The target was a TerB family tellurite resistance protein from Cytophagales: MSEEILRLVHQAHALTEQSAATETDYWQRKKMILADLSLHLVQAALRQERPDAQELKRYLFSVLTVADGFLDDVELKPMAEVLLRAATPGQLPQ

The starting binder was a 114-residue nanobody (VHH): DVQLQESGGGLVQAGGSLRLSCAASGSISSLFEVGWWRQAPGKEREFVARILFGRITDLADSVKGRFTISIDSAENTLALQMNRLKPEDTAVYYCFALDSGFYWGQGTQVTVSS

Predicted starting complex, target first:
Amino acid sequence: MSEEILRLVHQAHALTEQSAATETDYWQRKKMILADLSLHLVQAALRQERPDAQELKRYLFSVLTVADGFLDDVELKPMAEVLLRAATPGQLPQ
Amino acid sequence: DVQLQESGGGLVQAGGSLRLSCAASGSISSLFEVGWWRQAPGKEREFVARILFGRITDLADSVKGRFTISIDSAENTLALQMNRLKPEDTAVYYCFALDSGFYWGQGTQVTVSS
Repeated sequence: MSEEILRLVHQAHALTEQSAATETDYWQRKKMILADLSLHLVQAALRQERPDAQELKRYLFSVLTVADGFLDDVELKPMAEVLLRAATPGQLPQ
Repeated sequence: DVQLQESGGGLVQAGGSLRLSCAASGSISSLFEVGWWRQAPGKEREFVARILFGRITDLADSVKGRFTISIDSAENTLALQMNRLKPEDTAVYYCFALDSGFYWGQGTQVTVSS
């Protein structure tokens, strides 16, 4: 099951990546970036029996920062900052 | 571990241009994400621009049409071209990279006078 899902996601990701790279409309580009990152999250969730924590943190950070632009009444920056603080110590600007 | 060093900050009059550069210890084009955040005095750090997977650019709404982000593969540098600068662009600009972890430069000051 996971192997077939990953194959289909890989094909879908190739399409969203191309669309995100070539889209010129600002909000359509943001939407395609969000879709592309979401497919990467599916891959991160299914690629290994236990998903890699750092890979999950990377994609979650990127999703939160792009999705924040679509949400007027909820701020996702504090959640994204939690992921930054859980990253490599001593490398965060304050 | 990715090490980052910014350069190109300075003082410029409103309407002017600056080009920031960020040198990296590893191949910039192979990183998951590279980009720029900025922090003005008394404000929260805010996203400016990034390149995902070495090819997908993403810009903040406040800088679209004025700023351009690019990778110079020959020099292995990330660049931010800032045109039509406004006083509200005044901030410390940080290069960042995301790969095996989160990595930040020390920052470079950009000051835009009216």

The site was mostly helical. In the starting model, the binder's CDR2 lay along target residues from Glu17 to His40, including the basic pair Arg29 and Lys30. CDR1 and CDR3 met the target helix bearing Arg58, Tyr59, Phe61 and Ser62, while CDR3 and the framework reached target Leu84, Ala87 and the C-terminal tail. Numbering is sequential along each chain and follows no antibody scheme. All structures and binding effects here were computed, not measured.

The first mutant, p.Thr57Tyr in the binder's CDR2, was expected to raise affinity for the target. Threonine had hydrogen-bonded to target Arg29 through both backbone and side chain. Tyrosine kept a side-chain hydrogen bond and also rested against the arginine. An aromatic ring offers arginine a broad surface, which may have outweighed the packing lost between binder Asp58 and target Lys30 and between binder Tyr103 and target Gln91. This mutant became the running best.

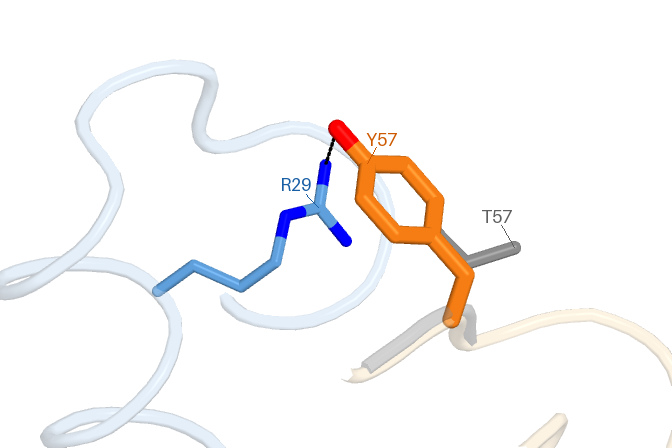
Binder replacement p.Thr57Tyr beside target Arg29, with the old side chain in gray, the new one in orange and the target residue in blue. Here and below, any dashes link polar atoms that lie close in one sampled model; some don't hold up in repeat predictions, and the text doesn't count them.

With p.Phe102Tyr in CDR3, the binder was predicted to grip the target far worse. Phenylalanine had nestled among target Phe61, Leu84 and Ala87, all nonpolar, whereas the mutant could not be placed reliably on the target. Tyrosine adds only a hydroxyl, so the likely cost was crowding that patch or burying a polar group without a partner. Binder Phe102 stayed.

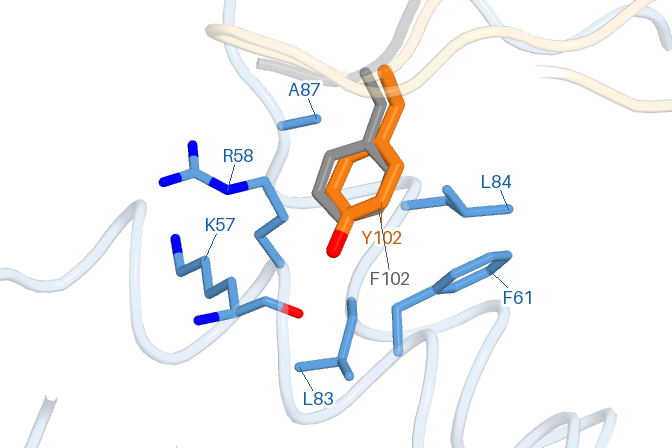
Binder p.Phe102Tyr among target Lys57, Arg58, Phe61, Leu83, Leu84 and Ala87.

The short version for p.Arg50Gln in CDR2 was likely worse binding. Arginine had hydrogen-bonded to target Thr65 and the backbone of target Ser62, while the shorter glutamine only grazed target Thr65 and Val66. New packing appeared elsewhere, with binder Glu33 and Leu98 against target Phe61 and binder Leu52 against target Leu37, but it apparently did not make up for those bonds. The replacement was dropped.

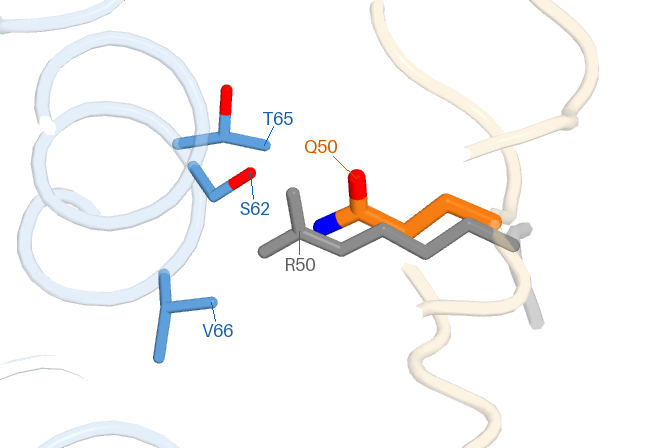
Binder p.Arg50Gln near target Ser62, Thr65 and Val66.

Compared with the running best, p.Phe32Leu/p.Leu52Met was predicted to reduce affinity sharply. In CDR1, binder Phe32 had lain against target Arg58 and Tyr59, and in CDR2, binder Leu52 had made only glancing contact with target Ile33 and Ser62. No dependable model of the complex emerged, and the pair was set aside. Losing the flat aromatic face was a plausible cause, although the methionine could also have contributed.

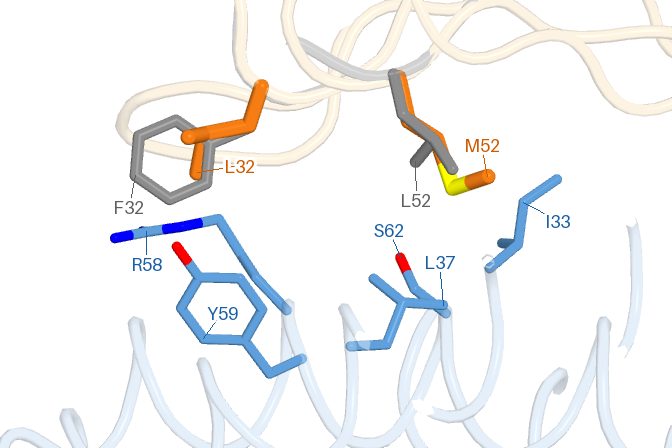
Binder p.Phe32Leu/p.Leu52Met with target Ile33, Leu37, Arg58, Tyr59 and Ser62.

The CDR2 replacement p.Arg55Asn likely disfavored complex formation, and by a wide margin. Arginine had leaned on target Glu17 and formed a salt bridge with it. Asparagine has neither the charge nor the reach to do the same, which may explain why the mutant found no convincing position on the target. The running best kept its arginine.

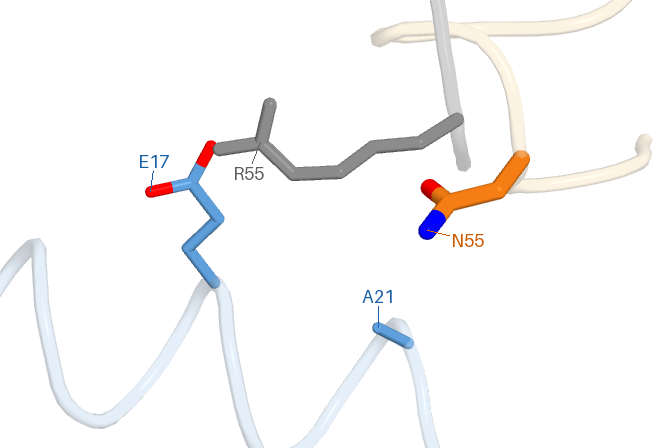
Binder p.Arg55Asn beside target Glu17 and Ala21.

The pair p.Phe32Val/p.Asp58Ala, in CDR1 and CDR2, was expected to lower affinity greatly. Valine removed the ring that had covered target Arg58 and Tyr59. Alanine removed a salt bridge to target Lys30 and shortened a side chain that had rested on target Ile33. The arrangement of the mutant complex was too uncertain to interpret, and either loss could have been responsible. Neither replacement was kept.

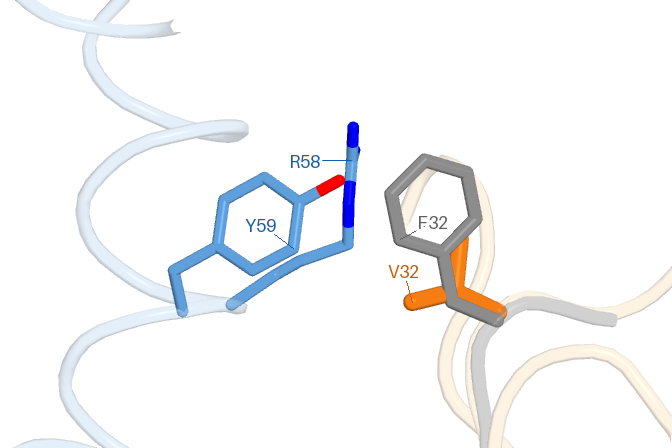
Binder p.Phe32Val, laid onto the earlier design's pose, with target Arg58 and Tyr59.

With p.Gly101Ser in CDR3, the modelled binder gripped the target about the same. Glycine had made no lasting contact, and serine merely brushed target Thr88. There seemed to be room for a small polar side chain here, but little for it to hold. The running best was unchanged.

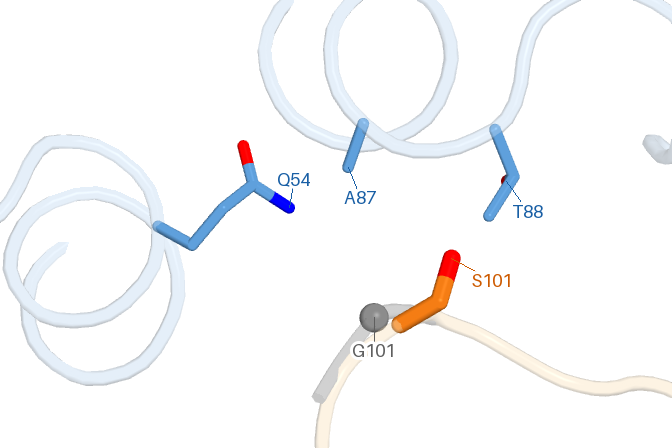
Binder p.Gly101Ser near target Gln54, Ala87 and Thr88.

For p.Phe53Tyr/p.Arg55Leu in CDR2, the short version was likely much worse binding. Binder Phe53 had sat against target Leu37, His40 and Tyr59, and binder Arg55 had paired with target Glu17. The mutant gave no trustworthy complex and was discarded. Leucine, like asparagine before it, removed the positive charge at binder position 55, so the missing salt bridge was a reasonable suspect. The effect of the tyrosine could not be separated out.

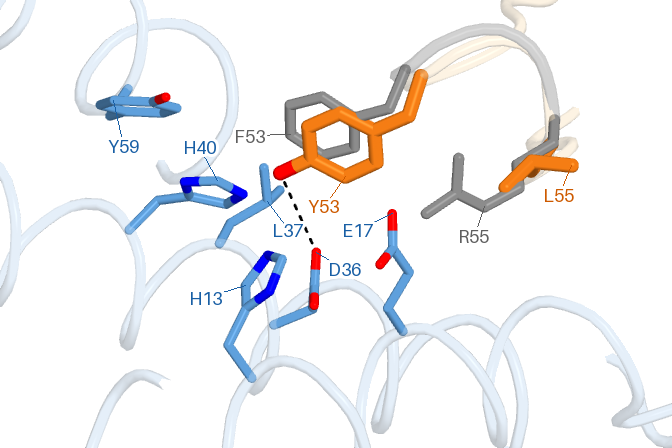
Binder p.Phe53Tyr/p.Arg55Leu with target His13, Glu17, Asp36, Leu37, His40 and Tyr59.

Relative to the running best, p.Ser100Asn in CDR3 was predicted to reduce affinity severely. Serine had only skimmed target Gln54 and Arg58, yet with asparagine the binder had no well-defined placement. Such light contacts did not explain so large an effect, though the amide may have been a poor fit for the loop's shape. The mutant was not carried forward.

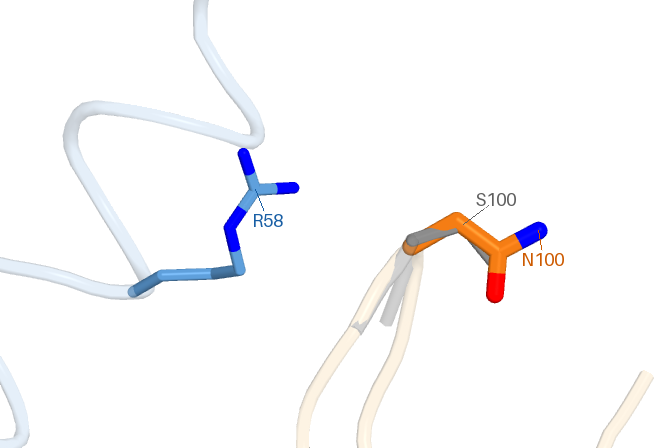
Binder p.Ser100Asn beside target Arg58.

The combination p.Glu33Gln/p.Ser100Thr, in CDR1 and CDR3, likely favored complex formation. Glutamine preserved glutamate's hydrogen bond to target Ser62, and threonine stayed as loosely associated with target Gln54 and Arg58 as serine had been. Binder Ile56 also picked up packing against target Glu17. A neutral amide may be cheaper to bury than a carboxylate, and threonine may have steadied the loop while retaining a hydroxyl, but neither could be credited alone. Both entered the running best alongside binder Tyr57.

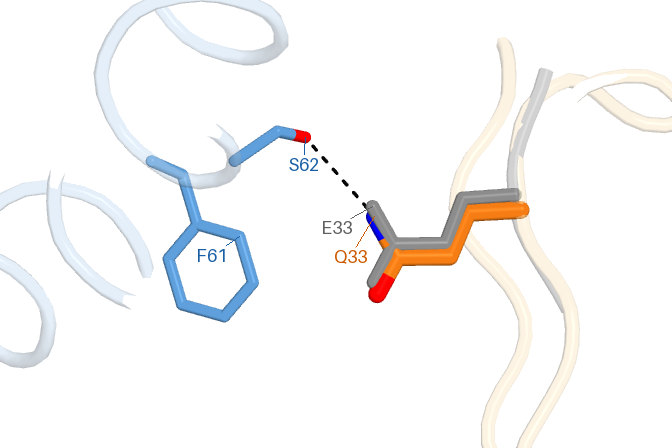
Binder p.Glu33Gln beside target Phe61 and Ser62.

In CDR2, p.Phe53Gly/p.Tyr57Thr was expected to leave affinity roughly intact. Glycine gave up the ring's contacts with target Leu37 and His40. Threonine held a side-chain hydrogen bond to target Arg29 but lost the packing and backbone bond there. Elsewhere, binder Asp58 gained packing against target Lys30, binder Arg55 lost its salt bridge to target Glu17, and the backbone of binder Arg45 lost its hydrogen bond to target Lys77. The level result could have reflected two harmless replacements or two opposing ones, and the running best stood.

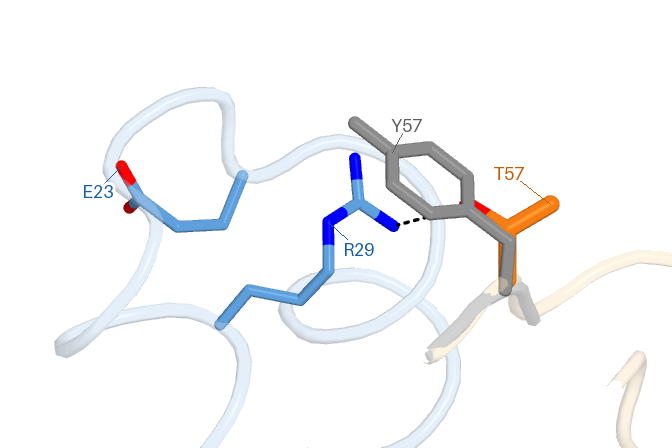
Binder p.Tyr57Thr, one replacement of the pair, with target Glu23 and Arg29.

With p.Phe102Arg in CDR3, the binder's predicted grip was far weaker. A charged, flexible side chain replaced the ring that had fitted against target Phe61, Leu84 and Ala87, and no credible bound structure resulted. Tyrosine and arginine had now both fared badly here, suggesting that this hydrophobic patch tolerated added polarity or length poorly. Phenylalanine was retained.

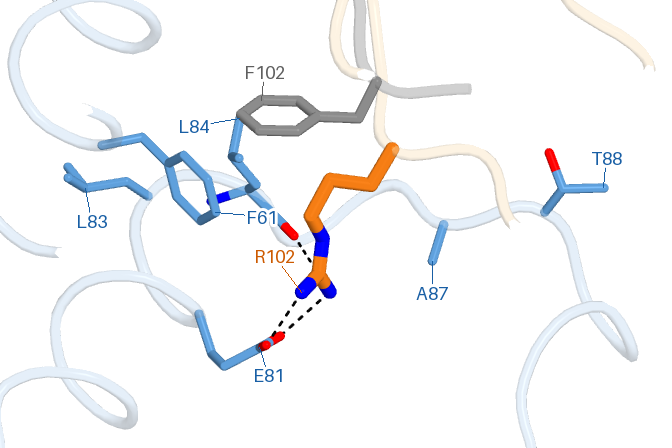
Binder p.Phe102Arg among target Phe61, Glu81, Leu83, Leu84, Ala87 and Thr88.

The verdict on p.Tyr57Thr alone was likely worse binding. Tyrosine's hydrogen bonds and packing with target Arg29 gave way to faint contact with target Arg29 and Ile33, and binder Arg45 again lost its backbone bond to target Lys77. This agreed with the first mutant, and tyrosine stayed. Because the same reversal had cost nothing overall when paired with p.Phe53Gly, the glycine had probably offset it.

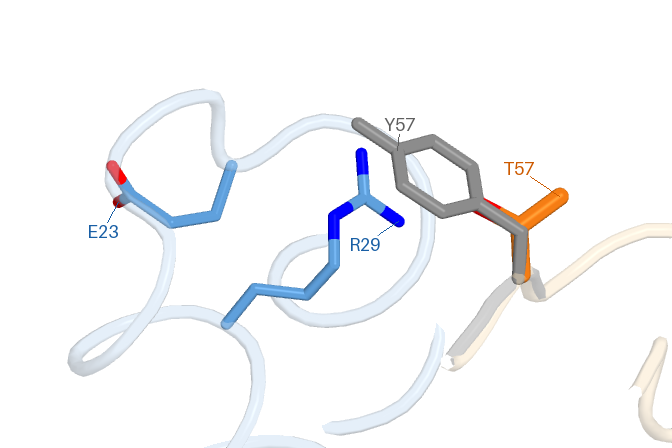
Binder p.Tyr57Thr on its own, with target Glu23 and Arg29.

Against the running best, p.Phe96Ile at the base of CDR3 was predicted to enhance affinity. Phenylalanine had touched target Phe61, whereas isoleucine settled against target Leu84. Framework contacts shifted too: binder Glu44 and Glu46 gained packing with target Pro78 and Lys77, respectively. In exchange, binder Trp37 lost its packing with target Thr65, binder Arg45 lost its backbone bond to target Lys77, and binder Glu44 approached the like-charged target Glu75. The smaller, branched hydrophobe may have let this face seat more comfortably, though the mixed changes left the cause uncertain. Isoleucine joined the running best.

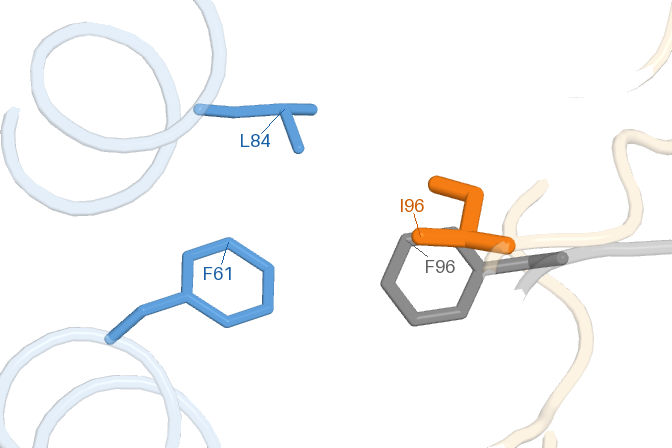
Binder p.Phe96Ile with target Phe61 and Leu84.

The CDR2 replacement p.Asp58Tyr likely disfavored complex formation strongly. Aspartate had formed a salt bridge with target Lys30 and lain against target Ile33, while the tyrosine mutant had no reliable bound orientation. The earlier mutant carrying alanine here had also done badly, albeit with a second replacement. Small and bulky substitutes shared the loss of negative charge, which pointed to the salt bridge. Aspartate was kept.

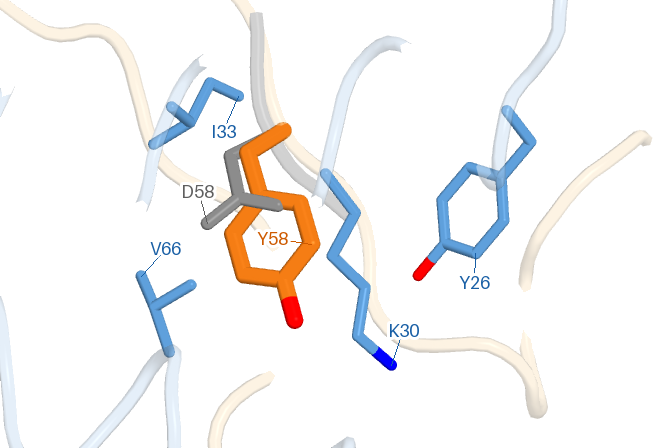
Binder p.Asp58Tyr near target Tyr26, Lys30, Ile33 and Val66.

On its own, p.Phe53Gly in CDR2 was expected to raise affinity for the target. Phenylalanine had rested on target His40, and glycine made no persistent contact. However, binder Phe32 now reached that histidine, binder Arg55 gained packing with target Ala21, and binder Arg45 met target Leu92, while binder Tyr103 parted from target Pro89. Removing the ring may have given neighboring residues room, or the loop enough flexibility, to fit more closely. This matched the glycine's apparent benefit in the earlier pair, and it was carried forward.

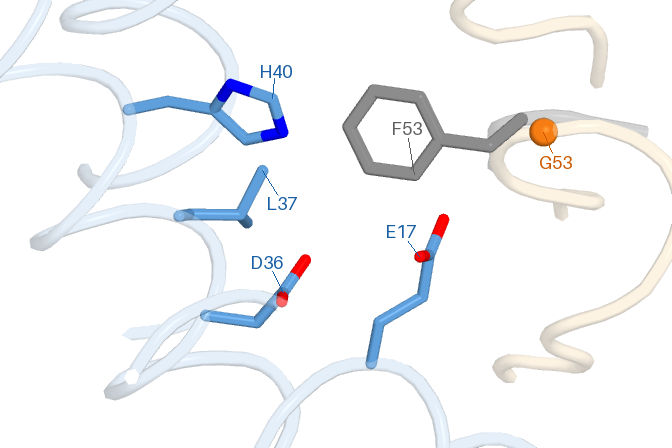
Binder p.Phe53Gly near target Glu17, Asp36, Leu37 and His40.

The best design overall carried p.Glu33Gln/p.Phe53Gly/p.Thr57Tyr/p.Phe96Ile/p.Ser100Thr and was predicted to bind far better than the starting nanobody, with a confidently modelled interface. Its sequence was: DVQLQESGGGLVQAGGSLRLSCAASGSISSLFQVGWWRQAPGKEREFVARILGGRIYDLADSVKGRFTISIDSAENTLALQMNRLKPEDTAVYYCIALDTGFYWGQGTQVTVSS

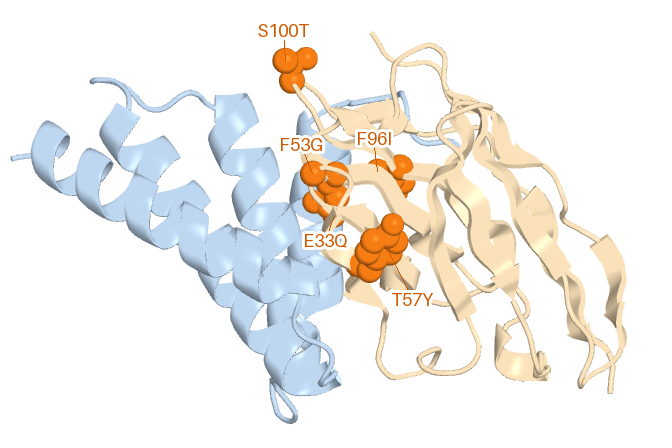
The whole final complex, with the target in pale blue, the binder in pale orange and the side chains that differ from the start as orange spheres.

Taken together, the predictions favored a CDR2 that complemented the target's charges, with binder Arg55 opposite target Glu17 and binder Asp58 opposite target Lys30. They also favored a long hydrogen-bond donor, binder Arg50, reaching target Thr65. Tyrosine was preferred to threonine at binder position 57, although only its backbone bond to target Arg29 persisted in the final model. The favored nonpolar anchor was binder Phe102 against target Phe61, Leu84 and Ala87. Binder Phe32 over target Arg58 and Tyr59 also appeared worth keeping, though it was only ever replaced in pairs. Binder Ile56, Leu59, Asp61 and Trp104 contacted the target in both the starting and final models but were never varied.

Less bulk was favored at binder positions 53 and 96, as glycine and isoleucine, and binder Gln33 and Thr100 were favored as a pair. The predictions argued against polar or charged groups at binder position 102, asparagine at 100, shortening the arginine at 50, and giving up the charge at 55 or 58.